A binder for this site on EthD, the ethyl tert-butyl ether degradation protein from Sphingobium, has to satisfy mixed chemistry. Its helices and strands offer nonpolar valines, alanines and methionine alongside tyrosines, histidines and charged side chains. Covering nonpolar surface is generally favorable, but stripping water from a polar group costs energy unless the binder supplies a replacement partner.

The target sequence is: MKEYVYVVHTRPLPGREDDFNKWYSDEHLADVVALPGFVAAQRYRIADPADPKSPERIYLSTYTMRTDDPQAALDHMHKLVASGEMHVTDAVEVSDAVAHLYEVITPVVTAD

The binder is a nanobody, numbered sequentially along its chain rather than by an antibody scheme, and it starts as: QVQLQESGGGLVQAGGSLRLSCAASGRISSDYIYGWFRQAPGTEREFVAAIFGSNLNAYYADSVKGRFTISIDKAKNTVYLQMNSLKPEDTAVYYCAAFRRITGVGGPLYWGQGTQVTVSS

Predicted complex (target, then binder):
Amino acid sequence: MKEYVYVVHTRPLPGREDDFNKWYSDEHLADVVALPGFVAAQRYRIADPADPKSPERIYLSTYTMRTDDPQAALDHMHKLVASGEMHVTDAVEVSDAVAHLYEVITPVVTAD
Amino acid sequence: QVQLQESGGGLVQAGGSLRLSCAASGRISSDYIYGWFRQAPGTEREFVAAIFGSNLNAYYADSVKGRFTISIDKAKNTVYLQMNSLKPEDTAVYYCAAFRRITGVGGPLYWGQGTQVTVSS
Repeated sequence: MKEYVYVVHTRPLPGREDDFNKWYSDEHLADVVALPGFVAAQRYRIADPADPKSPERIYLSTYTMRTDDPQAALDHMHKLVASGEMHVTDAVEVSDAVAHLYEVITPVVTAD
Repeated sequence: QVQLQESGGGLVQAGGSLRLSCAASGRISSDYIYGWFRQAPGTEREFVAAIFGSNLNAYYADSVKGRFTISIDKAKNTVYLQMNSLKPEDTAVYYCAAFRRITGVGGPLYWGQGTQVTVSS
């Protein structure tokens, strides 16, 4: 099997940040990682120490995948979303969402 | 932005057929999944069928599998739902929907206005 990372950038709708983060952190990562082909997930927020009053509200999710067919794994997840079997919040600014699939081309490199 | 307009609903006897059409204002895109949902009075809106714009793979609710067929005509920017062997329990308002093919983003982005299908016994 090959390894991949699926990288998703999203932001909440105005006024919906708490709903967005609660659903994403408490529910969604676990739901996706439970699906075949997914092995781990993590969320990130833009770190910007120079913007104290108007922070950029772009969030990042990464999903580690181990599968022979990453597109089939993603299509399976999208089918569950479309059918309503996977709960998805209405607090996401979907028009701005961007996702990319990357193949792993090195082992993990760590500092000694 | 996508605007969706359904047509083709109407009154039909049980065992009959109808074809619903959903005209999309933009081009049919591989970035989207297109779907049909329905809602009978006093019930929640329920999934009927979906089709991936990218590879045309189709998925159906168990209650309609074998009777309904979803399809796309890219030249006409139209999504179809062919409904055969209709039953009174298929009576509902049918909605076309389009949603982004991205992990972790919301459900349907865009909905049509709905078209009524009534199946008489």

All structures here are computer models, and every effect on binding is predicted from them rather than measured.

At the start, the binder's Ile33 (CDR1), Phe47 (framework), Phe52 and Tyr59 (CDR2), and Phe99 and Arg101 (CDR3) lie against the target's helical stretch from Asp75 to Ser83. Other CDR3 residues reach target Val94, Ala97 and Ala99. Each trial mutates the parent sequence, meaning the best design so far.

## Trial 1

I102T+G104D seems to enhance predicted affinity greatly. In CDR3, Gly104 only grazes the target, whereas Asp104 fits against target Val8, Tyr63 and Met77 and hydrogen-bonds to Tyr24, His28 and Tyr63. Those donors plausibly repay the cost of taking a carboxylate out of water. Binder position 102 trades packing on target Ala99 for a hydrogen bond from its backbone to Tyr6. The aspartate looks like the larger change, but the trial cannot divide the credit. Both mutations are carried forward.

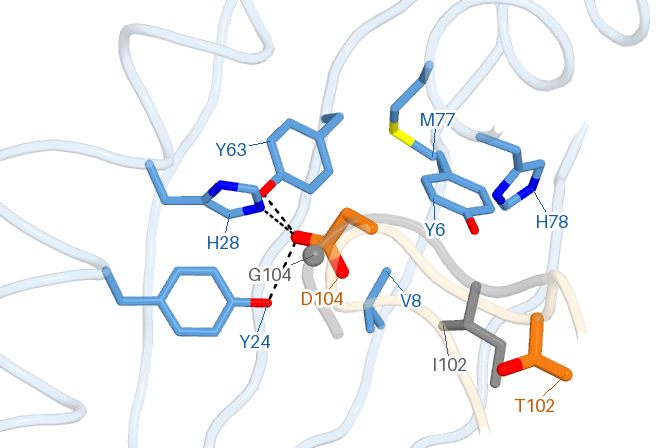
G104D and I102T near target Tyr6, Tyr24, His28 and Tyr63, with old side chains gray, new ones orange and target residues blue. Each close-up shows one of several predicted models, with close polar atoms joined by dashes; the text counts only contacts that most of the models share.

## Trial 2

Here's my read on T103S+D104Y: probably a large loss in predicted affinity. The variant has no reliable modelled pose, so we can reason only from the old contacts. Binder Thr103 rests on target Val8 and Ala97 through Ala99, and serine lacks its methyl group. Tyrosine may also be too bulky for the space that binder Asp104 fills. The parent sequence stays.

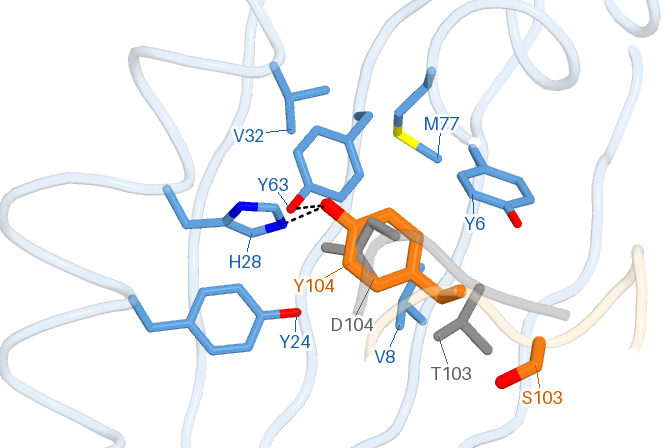
D104Y and T103S with target Val8, Tyr24, His28 and Tyr63.

## Trial 3

Relative to the parent sequence, S54Y+G106D is predicted to strengthen association with the target. Ser54 in CDR2 has no lasting contact, but the longer tyrosine lies against target Asp75 and hydrogen-bonds to it. Asp106 in CDR3, like the glycine before it, only brushes the target around Val81. The tyrosine offers the more visible explanation, though it is not tested alone here. Both mutations are kept.

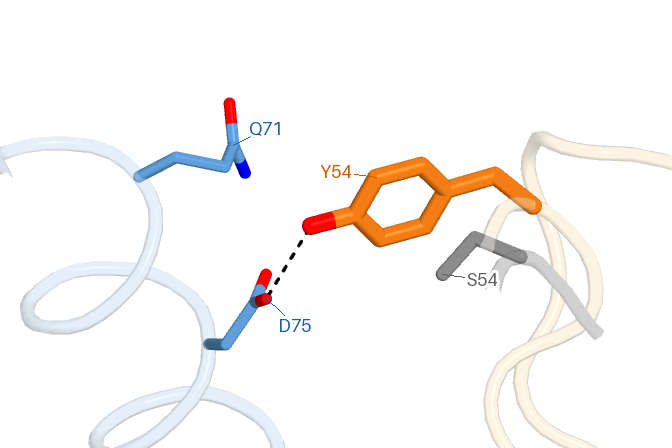
S54Y with target Gln71 and Asp75.

## Trial 4

N57D+T103S seems to leave predicted affinity about the same. Asp57 in CDR2 gains a salt bridge to target Lys79. Meanwhile, binder position 103 loses its backbone hydrogen bond to target His78 and loosens its packing on Ala97 through Ala99. These effects may cancel, or both may be small. The parent sequence is unchanged.

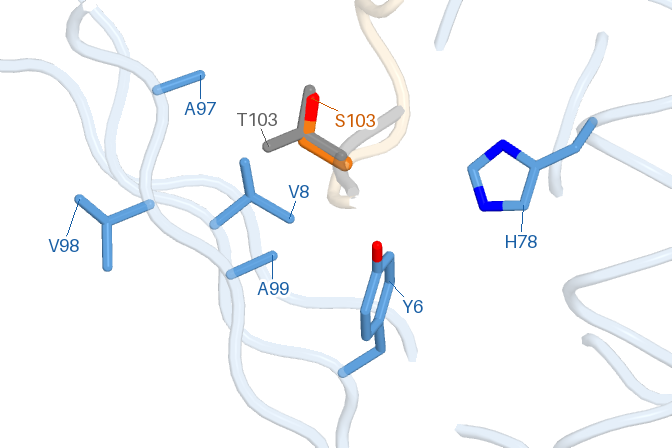
T103S with target His78, Ala97, Val98 and Ala99.

## Trial 5

My read on F99V+R101L is probably a large drop in computed affinity. No dependable pose emerges. In the parent's CDR3, Phe99 leans on target Ala82 and Arg101 forms a salt bridge with target Asp75. Losing either the ring or the charge could be responsible, and the pair is dropped.

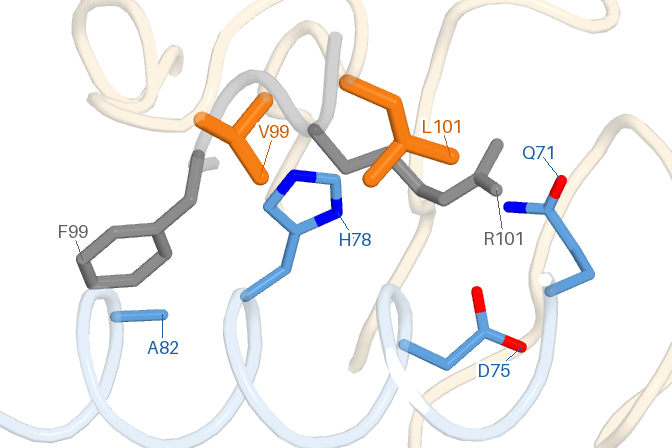
R101L and F99V with target Asp75, His78 and Ala82.

## Trial 6

Compared with the parent sequence, R101L greatly weakens the modelled association. Leucine still sits against target His78 but cannot pair with Asp75, which suggests that the salt bridge is the valuable part of the arginine. This mutation alone could account for the previous result. Binder Arg101 stays.

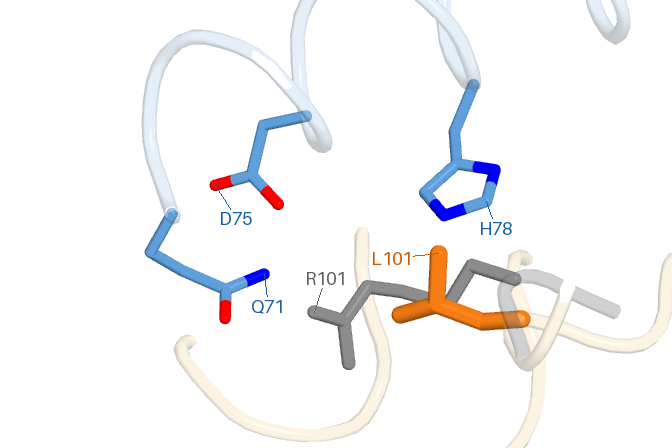
R101L with target Gln71, Asp75 and His78.

## Trial 7

S30D+F99V+T103S seems to improve predicted affinity. The mutated residues' own contacts do not explain why: position 30 in CDR1 has no steady partner, and binder Val99 and Ser103 touch less than their predecessors. Nearby, however, binder Asp106 now packs against and hydrogen-bonds to target His78, while binder Val105 shifts from target Thr10 and Tyr24 to Val88. Smaller side chains may let CDR3 settle differently. All three mutations are carried forward, with none singled out.

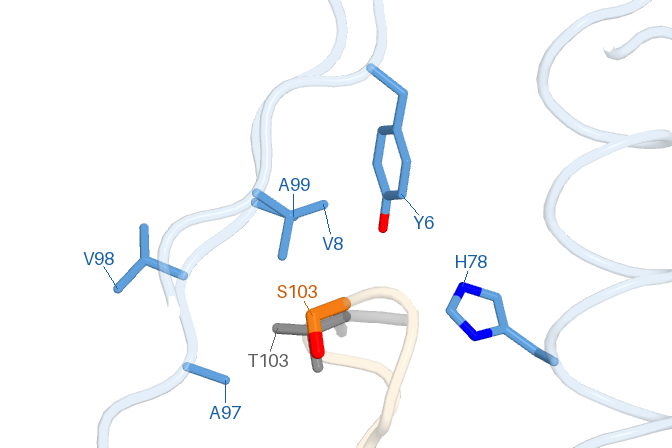
T103S with target Tyr6, Val8, His78 and Ala97.

## Trial 8

Here's my read on F52N+Y59D: probably a steep loss in predicted affinity. The model finds no convincing placement. In the parent, Phe52 covers target Asp75, His78 and Lys79, and Tyr59 also lies on that lysine. Small polar groups probably cannot replace these broad CDR2 rings, even when one offers the lysine an opposite charge. Neither is kept.

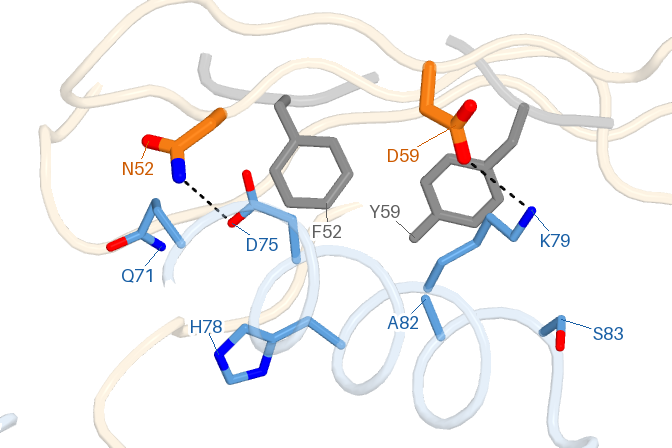
F52N and Y59D with target Asp75, His78 and Lys79.

## Trial 9

Relative to the parent sequence, F52L+D106N is expected to weaken association sharply. Binder Leu52 reaches target Asp75 but no longer His78 or Lys79. Binder Asn106 still hydrogen-bonds to target His78, now to its backbone. Reduced coverage of the helix is a plausible cause, although the lost charge may matter too. The parent sequence stands.

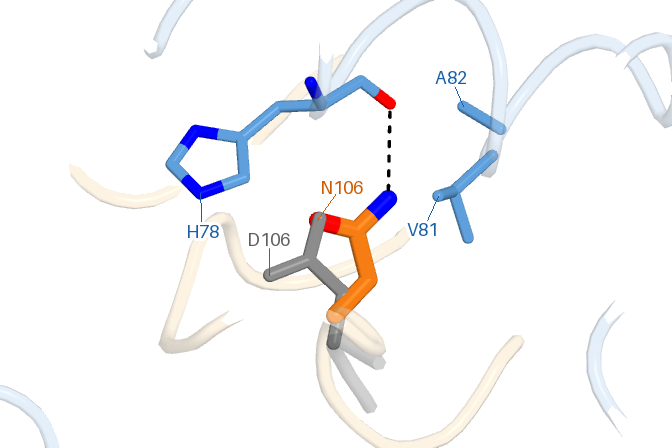
D106N with target His78, Val81 and Ala82.

## Trial 10

F52L+R101N seems to diminish predicted affinity greatly. Leucine again covers less of the helix, asparagine gives up the salt bridge to target Asp75, and binder Asp106 lets go of target His78. New hydrogen bonds, including binder Tyr54 to target Gln71 and binder Asn55 to target Asp75, apparently fail to compensate. Both mutations are discarded.

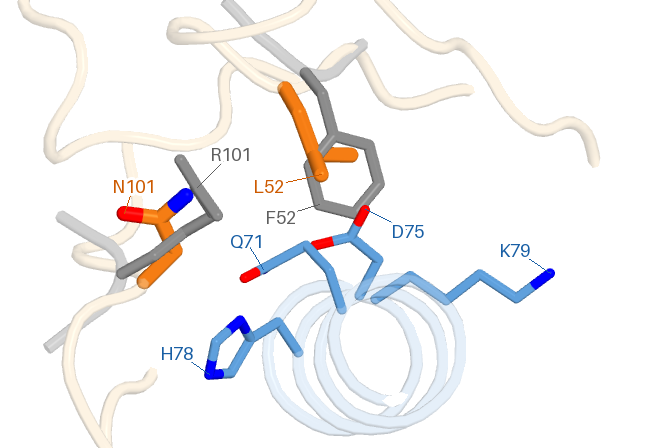
R101N and F52L with target Gln71, Asp75, His78 and Lys79.

## Trial 11

I read T102V as a probable large loss in computed affinity. Binder Thr102 by now only skims target Tyr6 and Ala97 through Ala99, while valine packs against Val94, so direct contacts explain little. Swapping a hydroxyl for a methyl may reshape CDR3, as altered contacts at binder Ser103 and Asp106 suggest. Threonine stays.

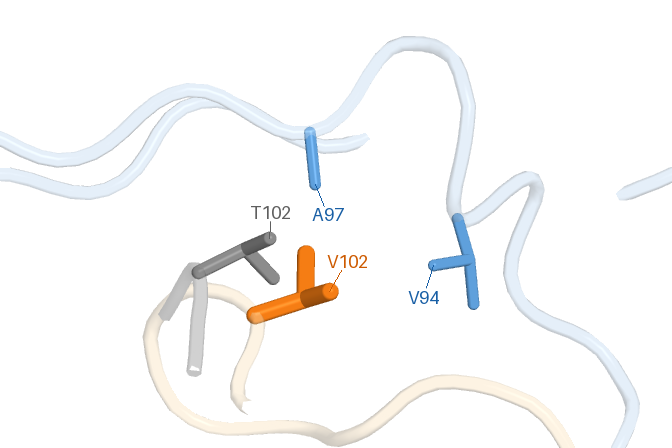
T102V with target Val94 and Ala97.

## Trial 12

Against the parent sequence, F52H+D106V greatly weakens the predicted association. There is no trustworthy pose to inspect. Histidine puts a smaller, more polar ring at binder position 52, and valine's side chain cannot reproduce the aspartate's hydrogen bond to target His78. Either could hurt, and neither is retained.

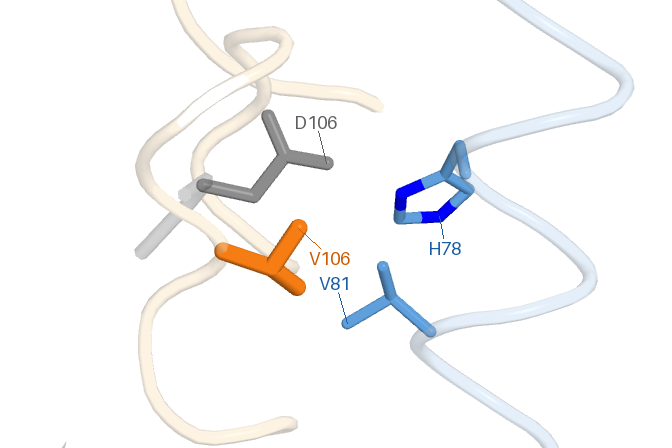
D106V with target His78 and Val81.

## Trial 13

Y59I+V99E+S103H seems to reduce predicted affinity severely. The variant has no well-defined binding pose. It removes the ring from target Lys79, introduces charge near nonpolar Ala82, and enlarges a residue beside the target's strands. The result cannot separate these possible causes, and the parent sequence remains.

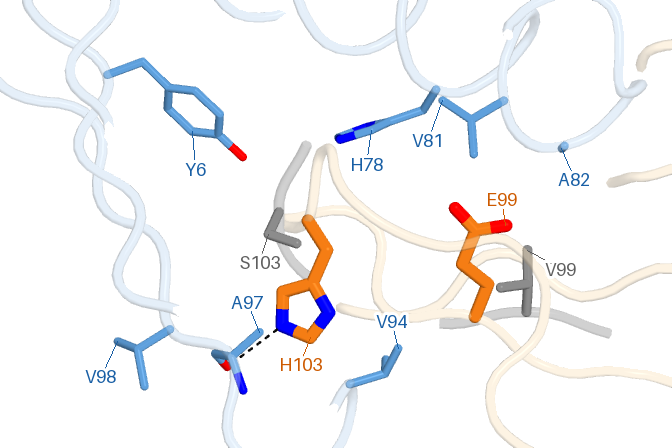
S103H and V99E with target Tyr6, His78, Val81 and Ala82.

## Trial 14

Here's my read on F52Y: probably a large loss in modelled affinity. Just adding a hydroxyl leaves the complex without a reliable pose. The ring's position against target Asp75, His78 and Lys79 may offer no room, or no well-placed partner, for that group. Binder Phe52 is retained.

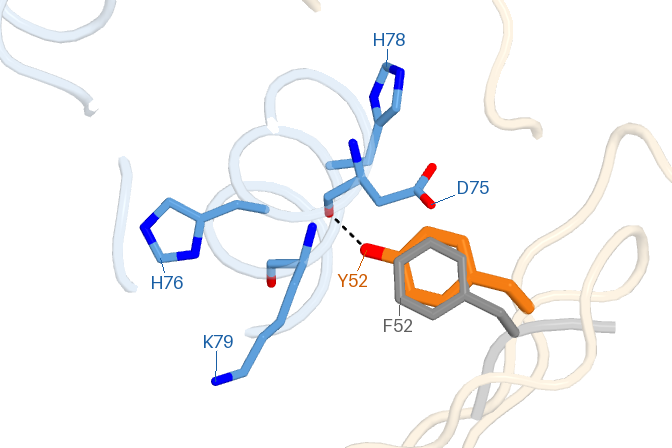
F52Y with target Asp75, His76, His78 and Lys79.

## Trial 15

Relative to the parent sequence, Y54K+D104V is predicted to weaken association greatly. The variant cannot be placed with confidence. Valine's side chain has no way to hydrogen-bond to target Tyr24, His28 or Tyr63. Lysine complements the charge of target Asp75 but may be too flexible to replace a ring. Both are dropped.

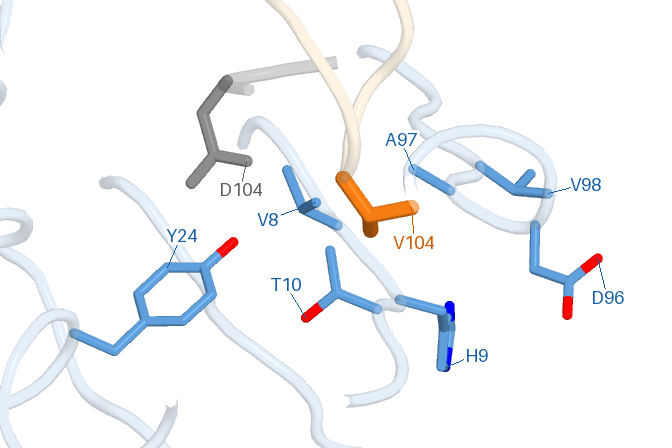
D104V, with the variant laid onto the parent's pose, near target Val8, Thr10 and Tyr24.

## Trial 16

Y54F seems to diminish predicted affinity sharply. No credible pose is found. Phenylalanine keeps the ring but lacks the hydroxyl, which suggests that the hydrogen bond to target Asp75 is central to this residue's role. Binder Tyr54 stays.

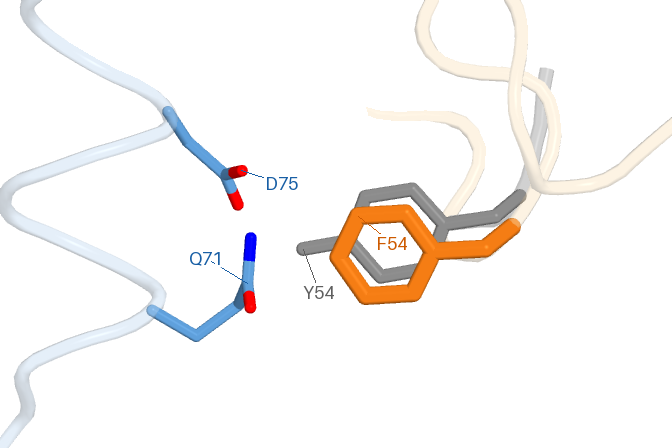
Y54F with target Gln71 and Asp75.

## Trial 17

My read on Y54S is probably a large fall in predicted affinity. Restoring the starting serine removes both the packing and the hydrogen bond at target Asp75. Together with the previous trial, this implies that the position needs a hydroxyl and the reach to deliver it. The reversion is not kept.

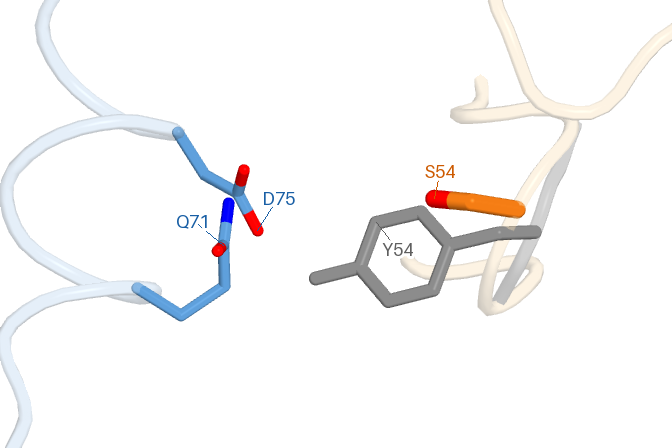
Y54S with target Gln71 and Asp75.

## Trial 18

Compared with the parent sequence, S103V+D104G+D106G greatly weakens the computed association. The glycines give up the aspartates' side-chain hydrogen bonds to target Tyr24, His28, Tyr63 and His78, and may make CDR3 floppier. Binder Val103 meets target Ala97, and binder Arg100 and Gly104 find new hydrogen bonds, but these apparently fall short. The parent sequence holds.

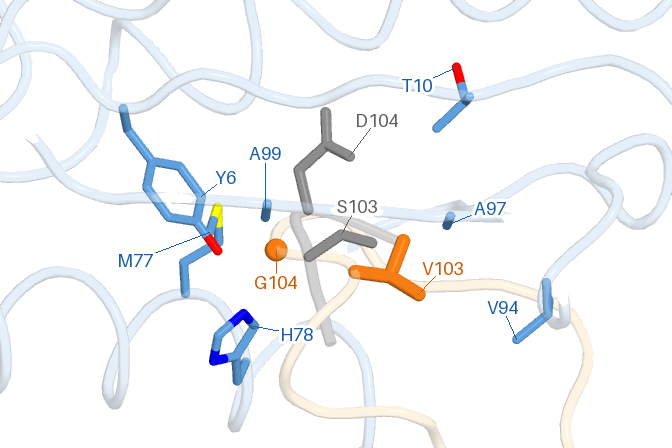
D104G and S103V with target Met77, His78, Val94 and Ala97.

## Trial 19

G53A seems to enhance predicted affinity. Neither residue makes steady contact with the target, so contacts do not explain the gain. Alanine restricts the backbone more than glycine does and might steady CDR2 between Phe52 and Tyr54. The mutation is kept.

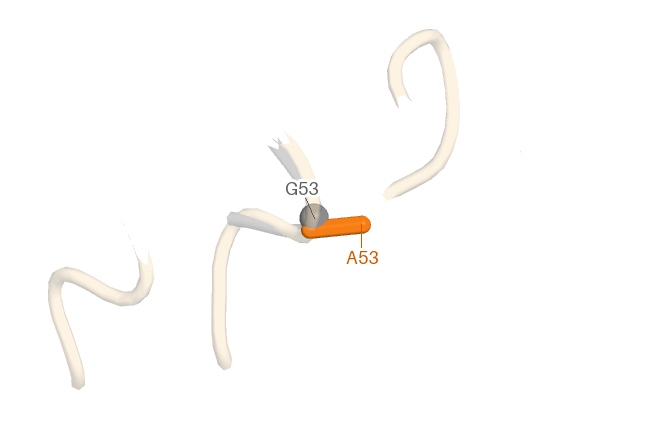
G53A, with no target residue close enough to be drawn.

## What this target wants

The best design carries S30D+G53A+S54Y+F99V+I102T+T103S+G104D+G106D. It has a confidently modelled interface and is predicted to bind far better than the starting nanobody.

Its sequence is: QVQLQESGGGLVQAGGSLRLSCAASGRISDDYIYGWFRQAPGTEREFVAAIFAYNLNAYYADSVKGRFTISIDKAKNTVYLQMNSLKPEDTAVYYCAAVRRTSDVDGPLYWGQGTQVTVSS

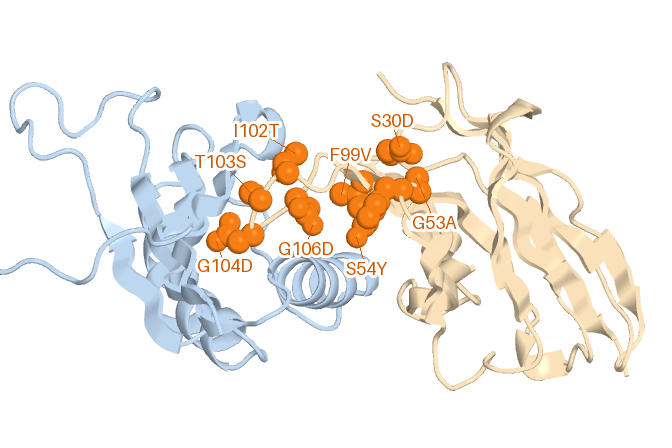
The whole final complex, with the target pale blue, the binder pale orange and side chains that differ from the start as orange spheres.

Along the target helix bearing Asp75, His78 and Lys79, the predictions favor phenylalanine at binder position 52 for packing, tyrosine at 54 for a far-reaching hydrogen bond, and arginine at 101 for a salt bridge. Single mutations support each choice. Binder Ile33, Phe47 and Tyr59 extend the packing.

In CDR3, they favor a small carboxylate at 104 facing target Tyr24, His28 and Tyr63, and another at 106 beside target His78, though neither position is tested alone. Between them, binder Val105 offers a nonpolar surface to target Trp23, Val88 and Val92. Binder Ala53 and Thr102 are preferred over glycine and valine respectively despite little direct contact, possibly for loop shape.

The predictions argue against removing the binder's polar partners for target Asp75, shrinking or hydroxylating the ring at binder position 52, and exchanging binder Asp104 for a bulky residue, a nonpolar one or glycine. Even substitutions that look conservative can carry a large predicted cost at this site.